Student: The target is the BRCT domain of the Pescadillo homolog from Nematostella vectensis: RLKNLFSECKVFLSREVPRETLVFMIRSFGGQVSWDVSTAIGATFAETDESITHQIVDRPSQGHQFLSRYYIQPQWVADSINQGKLLPVEEYFP

The starting binder is a nanobody of 122 residues: EVQLVESGGRLVRTGGSLRLSCAASGRSVSDYNIGWFRQAPGKEREVVAAINSIGGLAWHADFVKGRFTISRDNAKNTVYLQMNSLKPEDTAVYYCAAVRNWYYWLIGYLYWGQGTQVTVSS

Computed backbone of the complex, before any changes:
Amino acid sequence: RLKNLFSECKVFLSREVPRETLVFMIRSFGGQVSWDVSTAIGATFAETDESITHQIVDRPSQGHQFLSRYYIQPQWVADSINQGKLLPVEEYFP
Amino acid sequence: EVQLVESGGRLVRTGGSLRLSCAASGRSVSDYNIGWFRQAPGKEREVVAAINSIGGLAWHADFVKGRFTISRDNAKNTVYLQMNSLKPEDTAVYYCAAVRNWYYWLIGYLYWGQGTQVTVSS
């Protein structure tokens, strides 16, 4: 069902992305989501958590990237909701 | 172009109940994802509850879960927010907002109402 769309997703939000909107979307459809505690209260896991499955980013990074997660653009979240299924990540790489 | 008008906000005592209405015109409310937002003085606007256009799947923020219920009446073209067990912390201007596609919610292009004031006294 759509309410469980992101039930296997643990998502970390980079500081450049629309946090409030993405938190709403991900949590409304069953996902876990957090961000860096320095940007807002309410963070529940850190970027270093290796169980993170997806990290939402706006642009390519030159820094360290964790191999255990996909780095994808915010549009993947909205498009997956609109289609009712998790879309392939390859078209959303920064 | 959908237009939204909120109503029902007033002064109530702690523990009281209130139902807000979001009347839509120009378009059918059933074509939209509808959210209730609130903004308290000095705070950023925050989403309180939302209802999906298809099937009416409802979501409620944790800080109101069990106390507030969003619902939709297609015959009256209206979305409601039933608020029970009100607390002073619920004092805010409440807005309804609509969007056809979740992408527009992501980028902030929502159709907003003008807001209705809710004040909860101790």

What is the site like?

Tutor: It is mostly helical, with a few loop residues. All structures and binding outcomes here are computed rather than measured. Numbering runs sequentially along each chain, without an antibody scheme. Each variant is made from, and compared with, the best design so far, the incumbent.

Student: Suppose the binder changes Trp102 to Glu and Trp105 to Phe. What happens to binding?

Tutor: Predicted binding decreases. Both positions lie in CDR3, the third binding loop. Neither the start nor this variant is placed reliably on the target, so contacts cannot explain the loss.

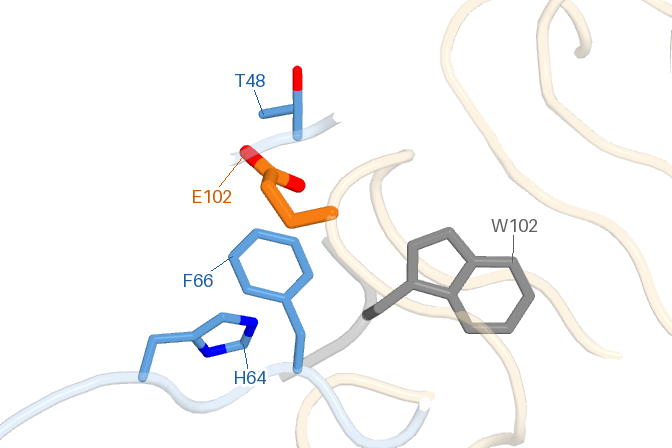
Trp102 to Glu near target Thr48, His64 and Phe66, with the old binder overlaid on the new pose, the old side chain gray, the new orange and target residues blue. Dashes in these pictures mark polar contacts in a single prediction; some don't hold up in repeat predictions, and the text doesn't count them.

Student: Good or bad for binding: Ala50 to Ile with Leu106 to Tyr?

Tutor: Bad, by prediction. The changes add bulk to CDR2 and CDR3 respectively, but the placement stays uncertain and neither can be blamed alone.

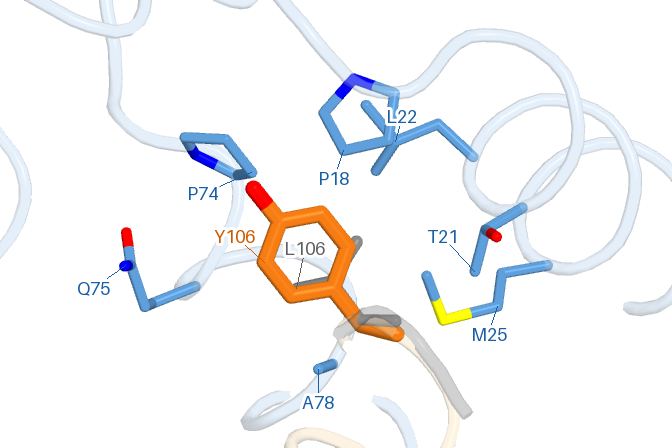
Leu106 to Tyr among target residues including Pro18, Leu22 and Pro74.

Student: Would you classify binding after Tyr103 to His as increased, decreased or unchanged?

Tutor: Decreased, in the model. This CDR3 ring becomes smaller and more polar, though without a dependable pose the cause is unclear.

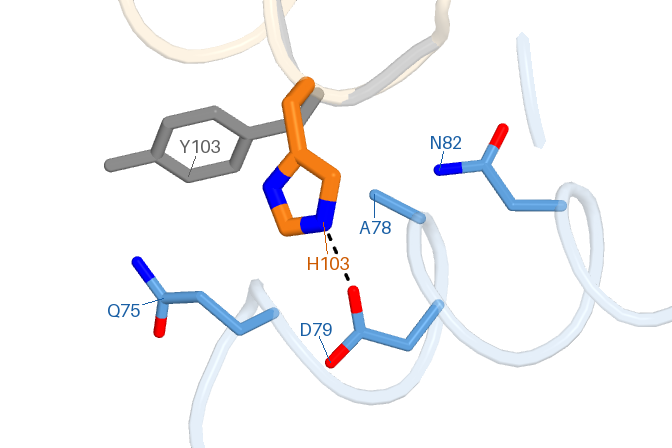
Tyr103 to His beside target Gln75, Ala78, Asp79 and Asn82.

Student: Is binding worse or better with Trp102 to Leu?

Tutor: Worse, as computed. There are no trustworthy contacts to compare, but leucine is also hydrophobic, so tryptophan's size or flat shape may matter.

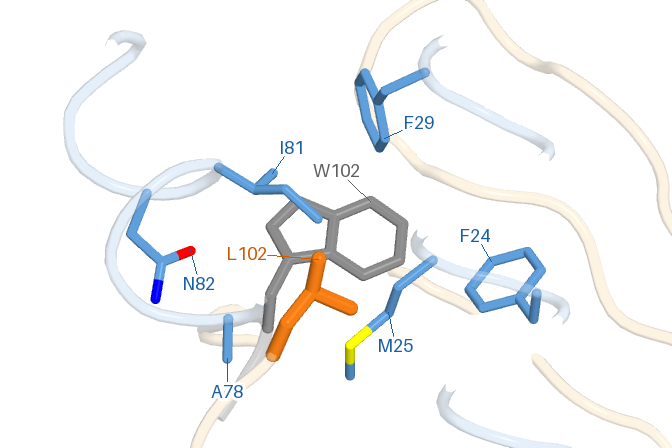
Trp102 to Leu with target Phe24, Met25, Phe29 and Ile81.

Student: Is the variant with Asn52 to Ser, Asn101 to Glu and Trp105 to Arg better, worse or the same as the incumbent?

Tutor: It is predicted to be worse. It shortens a CDR2 side chain and puts two charges into CDR3, and the pose remains too uncertain to suggest a cause.

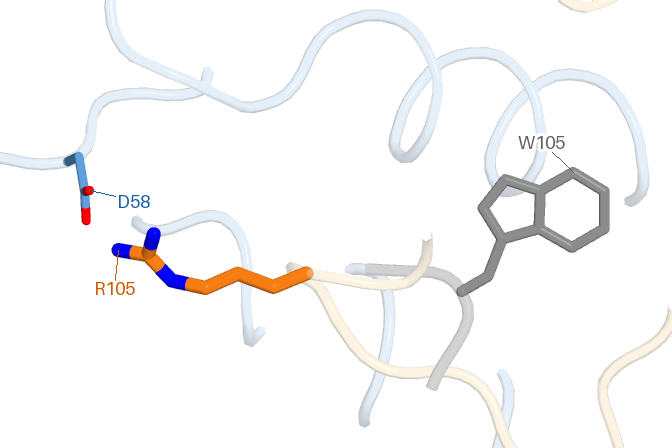
Trp105 to Arg near target Asp58, with the old binder overlaid on the new pose.

Student: Can the variant with Leu57 to Phe and Trp102 to Pro out-bind the incumbent?

Tutor: No, it is expected to fall short. CDR2 gains a ring, while CDR3 trades a large aromatic for a restricted backbone. Again, no reliable pose shows which matters.

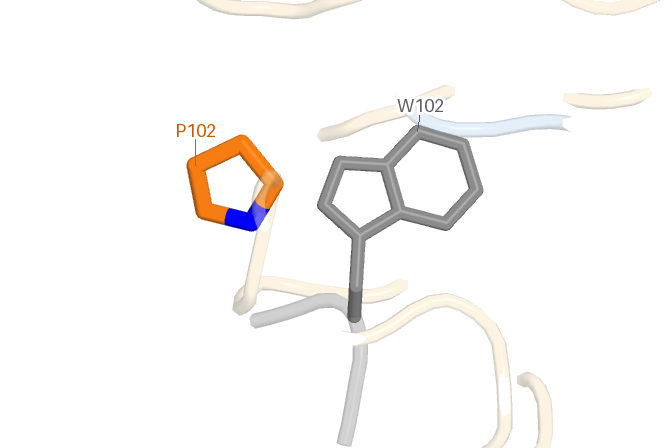
Trp102 to Pro, with the old binder overlaid on the new pose and no target residue close enough to draw.

Student: What happens to binding with Gly55 to His and Asn101 to Asp?

Tutor: Predicted binding increases, and this becomes the incumbent. A credible pose appears, with His55 in CDR2 against target Leu2 and Asp101 in CDR3 hydrogen bonding to target Asn82. Histidine offers packing surface that glycine lacks, and a carboxylate readily accepts a hydrogen bond from an amide. Either or both may help.

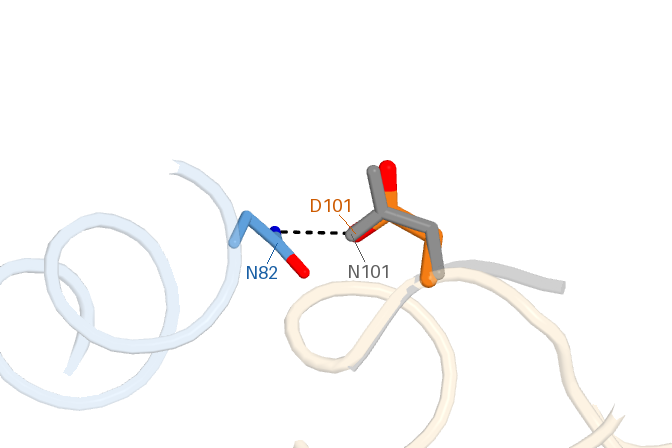
Asn101 to Asp beside target Asn82.

Student: Is Asn52 to Trp good or bad for binding?

Tutor: Bad, in the model. The incumbent's Asn52 rests against target Phe29, whereas the variant has no settled placement. Tryptophan may be too large for that space.

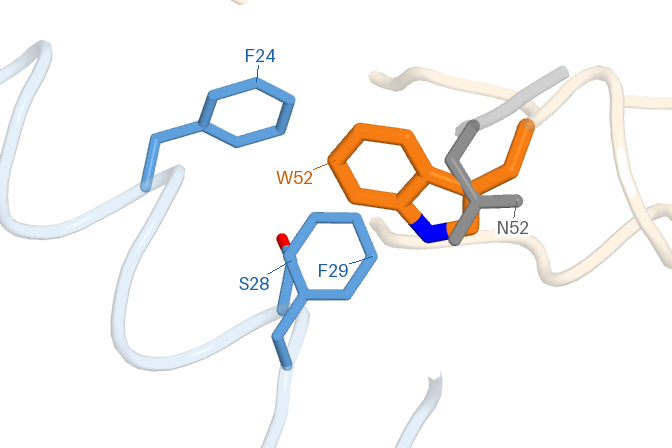
Asn52 to Trp with target Phe24, Ser28 and Phe29.

Student: Does Ala50 to Val leave binding increased, decreased or unchanged?

Tutor: Decreased, by prediction. Alanine's methyl touches target Phe24, and with valine the pose becomes uncertain. A branch next to the backbone may fit poorly beside that ring.

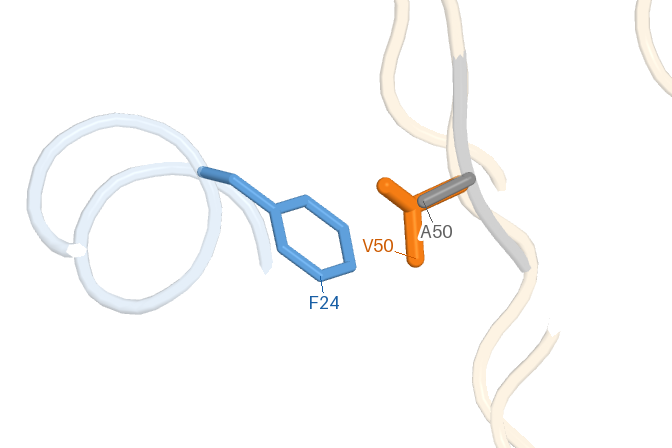
Ala50 to Val near target Phe24, overlaid on the earlier pose.

Student: Is binding worse or better with Ala50 to Ser, Leu57 to Trp and Tyr103 to Leu?

Tutor: Computed binding is worse. In the incumbent, Ala50 meets target Phe24, Leu57 grazes target Lys3 and Ser28, and Tyr103 lies against target Gln75. The variant cannot be placed with confidence, and the three effects cannot be separated.

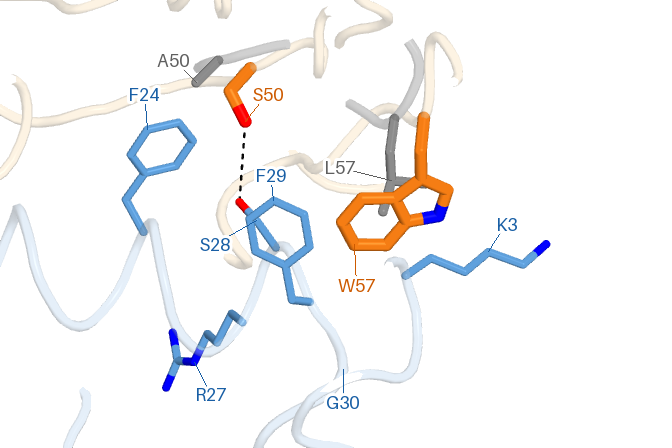
Leu57 to Trp and Ala50 to Ser with target Lys3, Phe24, Arg27 and Ser28.

Student: Is Trp102 to Leu with Trp105 to Phe better, worse or the same as the incumbent?

Tutor: Worse, according to the prediction. Trp102 nestles among target Phe24, Met25, Phe29, Ala78, Ile81 and Asn82, with a backbone hydrogen bond to that asparagine. Trp105 covers target Thr21 and Phe24. The variant loses its reliable pose, perhaps because leucine underfills the broad, mostly hydrophobic patch. That would fit its setback as a single change.

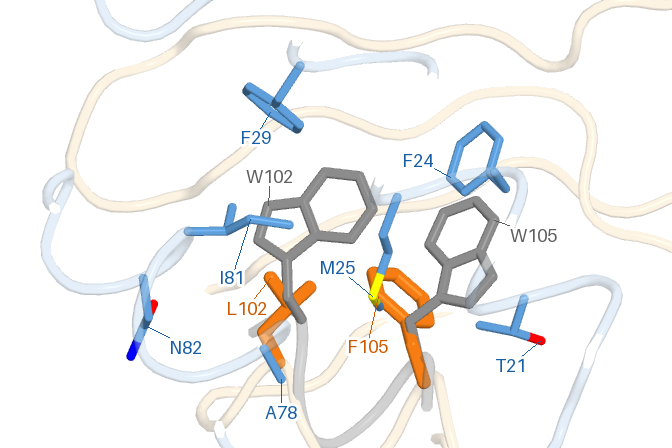
Trp102 to Leu and Trp105 to Phe with target Thr21, Phe24, Met25 and Ile81.

Student: Can the Trp105 to Tyr variant out-bind the incumbent?

Tutor: No, it is predicted to fall far short. Tryptophan's contacts with target Thr21 and Phe24 give way to an uncertain pose. An aromatic ring alone seems insufficient, and tyrosine's shape or hydroxyl may suit this spot poorly.

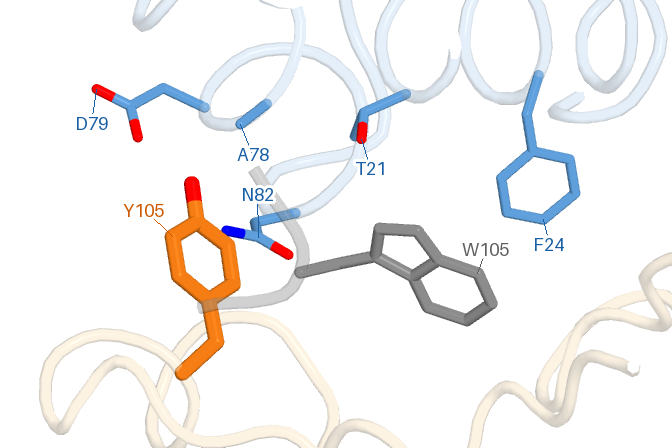
Trp105 to Tyr with target Thr21, Phe24 and Asn82, overlaid on the earlier pose.

Student: Suppose we introduce Asn52 to Ser and Leu106 to Asp. What happens?

Tutor: Predicted binding drops sharply. Asn52 touches target Phe29 and Leu106 sits against target Pro18, Leu22 and Pro74, but the variant has no dependable pose. Burying a charge among those nonpolar residues is plausibly costly, though the serine may contribute.

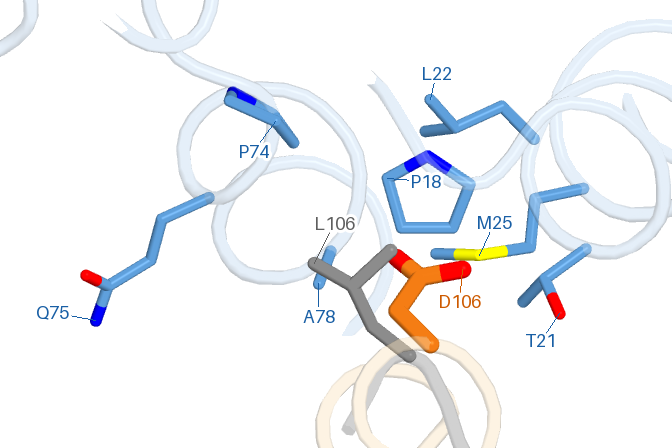
Leu106 to Asp with target Pro18, Leu22 and Pro74, overlaid on the earlier pose.

Student: Good or bad for binding: Trp59 to Gln?

Tutor: Good, as modelled, and the change is carried forward. This CDR2 position contacts target Phe24 with either side chain, while binder Asn52 eases away from target Phe29. Those contacts do not explain the gain.

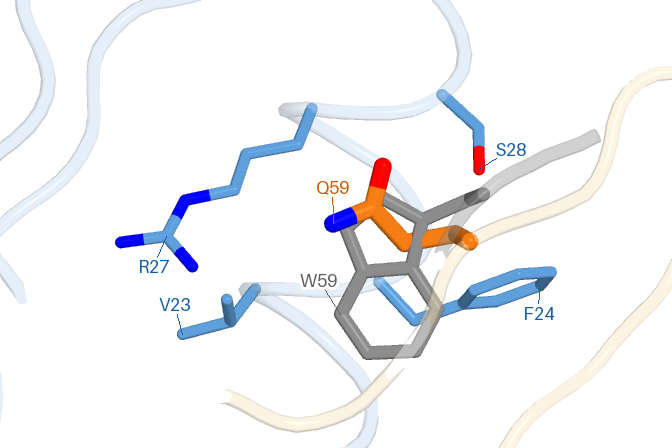
Trp59 to Gln with target Val23, Phe24, Arg27 and Ser28.

Student: How would you classify binding after Ala50 to Thr?

Tutor: Greatly decreased, by prediction. Alanine still meets target Phe24, whereas threonine leaves the placement unresolved. Like valine and isoleucine, it branches at its first side-chain carbon, strengthening the suspicion that this shape fits badly.

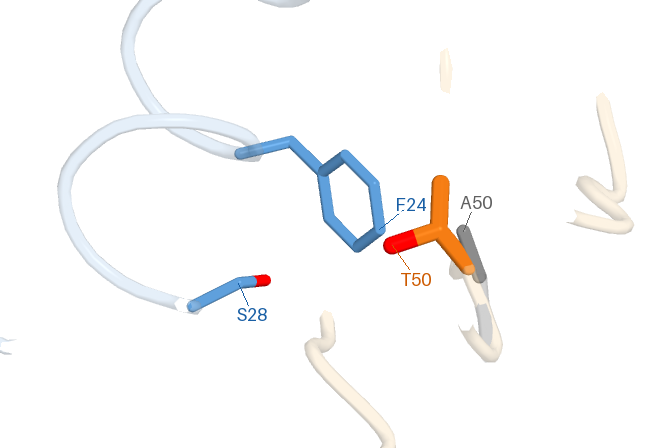
Ala50 to Thr near target Phe24 and Ser28, overlaid on the earlier pose.

Student: Is binding worse or better with Leu57 to Tyr?

Tutor: Worse, in the model. Both side chains lean on target Lys3, so the contacts offer no clear reason.

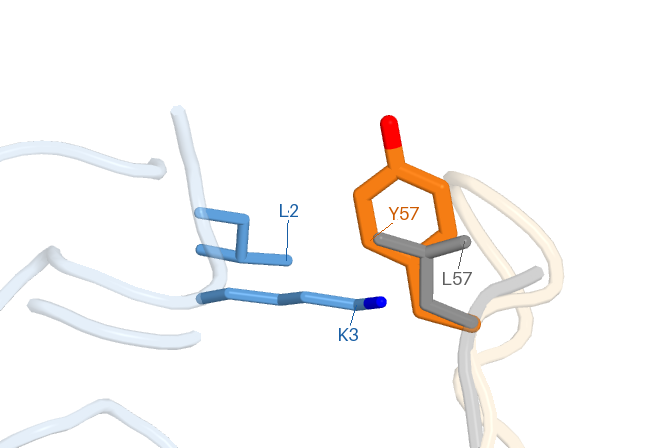
Leu57 to Tyr near target Leu2 and Lys3, with the old binder overlaid on the new pose.

Student: How does the variant with Asn52 to Leu, Tyr103 to His and Leu106 to Pro compare with the incumbent?

Tutor: Its predicted binding is far worse. Beforehand, Asn52 just brushes target Phe29, Tyr103 meets target Gln75, and Leu106 contacts target Pro18, Thr21, Leu22 and Pro74. Afterwards no pose is convincing. Proline may distort CDR3, but His103 is unfavorable on its own in the starting design, so the blame may be shared.

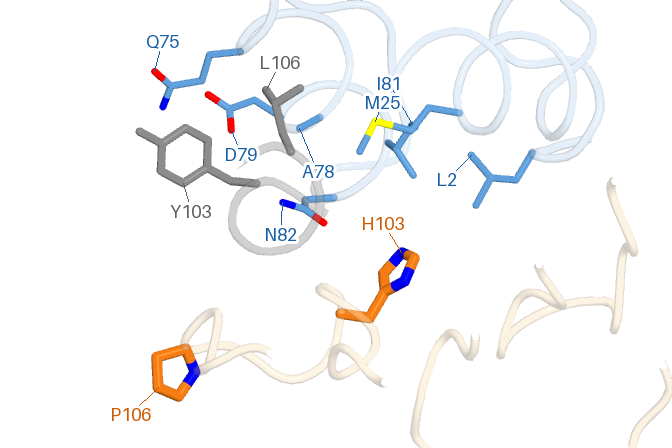
Leu106 to Pro and Tyr103 to His with target Met25, Gln75 and Ala78, overlaid on the earlier pose.

Student: Can the Ala50 to Met variant out-bind the incumbent?

Tutor: Yes, it is predicted to, and it takes over as incumbent. Methionine keeps the contact with target Phe24, and binder Ala61 now reaches that ring too. Size alone therefore seems not to be the obstacle at position 50: a flexible, unbranched chain may fit where branched ones cannot.

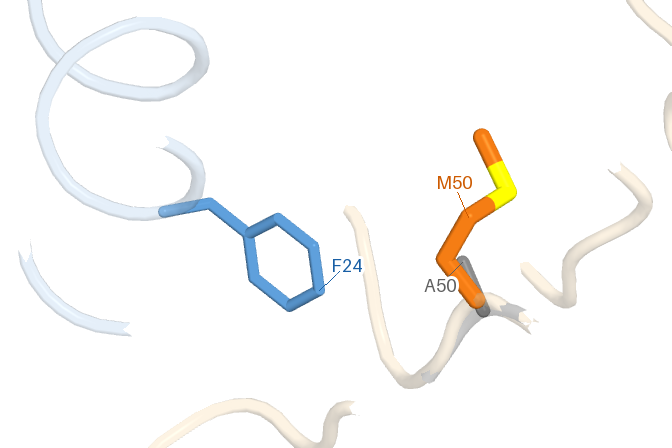
Ala50 to Met beside target Phe24, with the old binder overlaid on the new pose.

Student: What happens to binding with Leu57 to Tyr, Gln59 to Trp and Trp105 to Met?

Tutor: Predicted binding increases, and all three are kept. The pose shifts. Position 57 leaves target Leu2 and Lys3 for Phe24, Arg27 and Ser28, while position 59 leaves target Phe24, Ser28 and Phe29 for Glu20. Met105 retains target Phe24 and Met25 but lets go of Thr21.

Elsewhere, binder Asn33 and Asn52 replace Val47 and Ala61 against target Phe24. Binder Val47 now meets target Glu20, and binder Glu46 no longer lies close to that like charge, which may relieve repulsion. Tyr57 and Trp59 each lose in the earlier single comparisons, so their value seems to depend on their neighbors and the pose. No one change earns the credit.

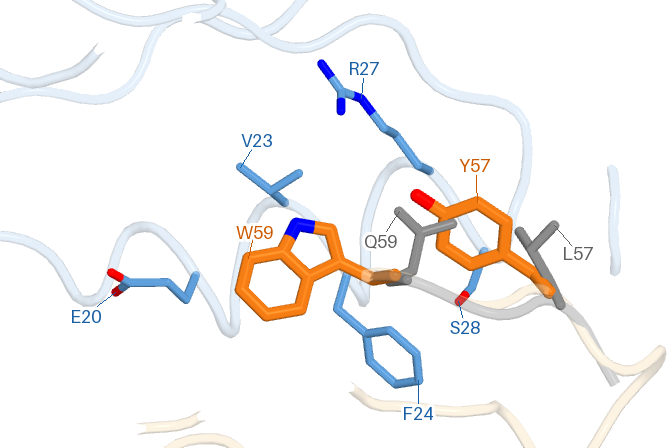
Gln59 to Trp and Leu57 to Tyr with target Glu20, Phe24, Arg27 and Ser28, with the old binder overlaid on the new pose.

Student: Which design ranks best overall?

Tutor: That variant does, with this sequence: EVQLVESGGRLVRTGGSLRLSCAASGRSVSDYNIGWFRQAPGKEREVVAMINSIHGYAWHADFVKGRFTISRDNAKNTVYLQMNSLKPEDTAVYYCAAVRDWYYMLIGYLYWGQGTQVTVSS

It differs from the start by Met50, His55, Tyr57, Asp101 and Met105, with position 59 back at tryptophan. Its predicted binding is far better than the start's, and its interface is modelled with confidence.

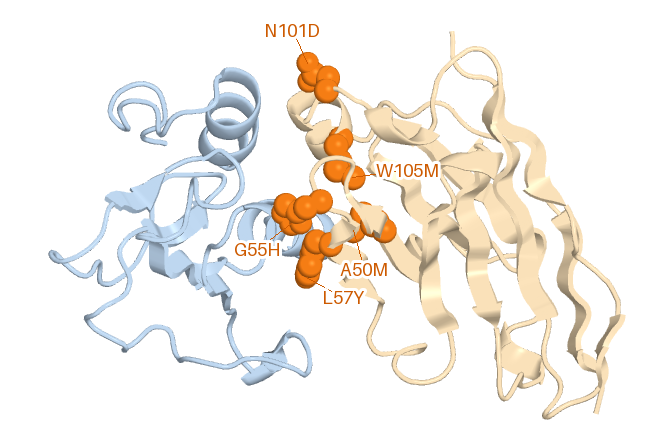
The whole final complex, with the target pale blue, the binder pale orange and side chains that differ from the start as orange spheres.

Student: So what does this target want from a binder?

Tutor: The predictions favor hydrophobic cover for its helices, especially around target Phe24. In CDR3, that means a broad Trp102 reaching from target Phe24 to Ile81, Tyr103 against target Gln75 and Ala78, and nonpolar Leu106 against target Leu22 and Pro74. Flexible Met105 suits the final combination, and Asp101 supplies a hydrogen bond to target Asn82.

In CDR2, they favor unbranched Met50 on target Phe24, with polar Asn52 and His55 hydrogen bonding to target Ser28, the histidine to its backbone. Binder Ile54 covers target Phe29. The aromatic Tyr57 and Trp59 are favored only as a set with Met105.

They argue against replacing Trp102, and against valine or threonine at binder position 50, tryptophan at 52, histidine at 103 and tyrosine at 105. Aspartate or proline at 106 also looks risky, though that evidence comes only from combined changes.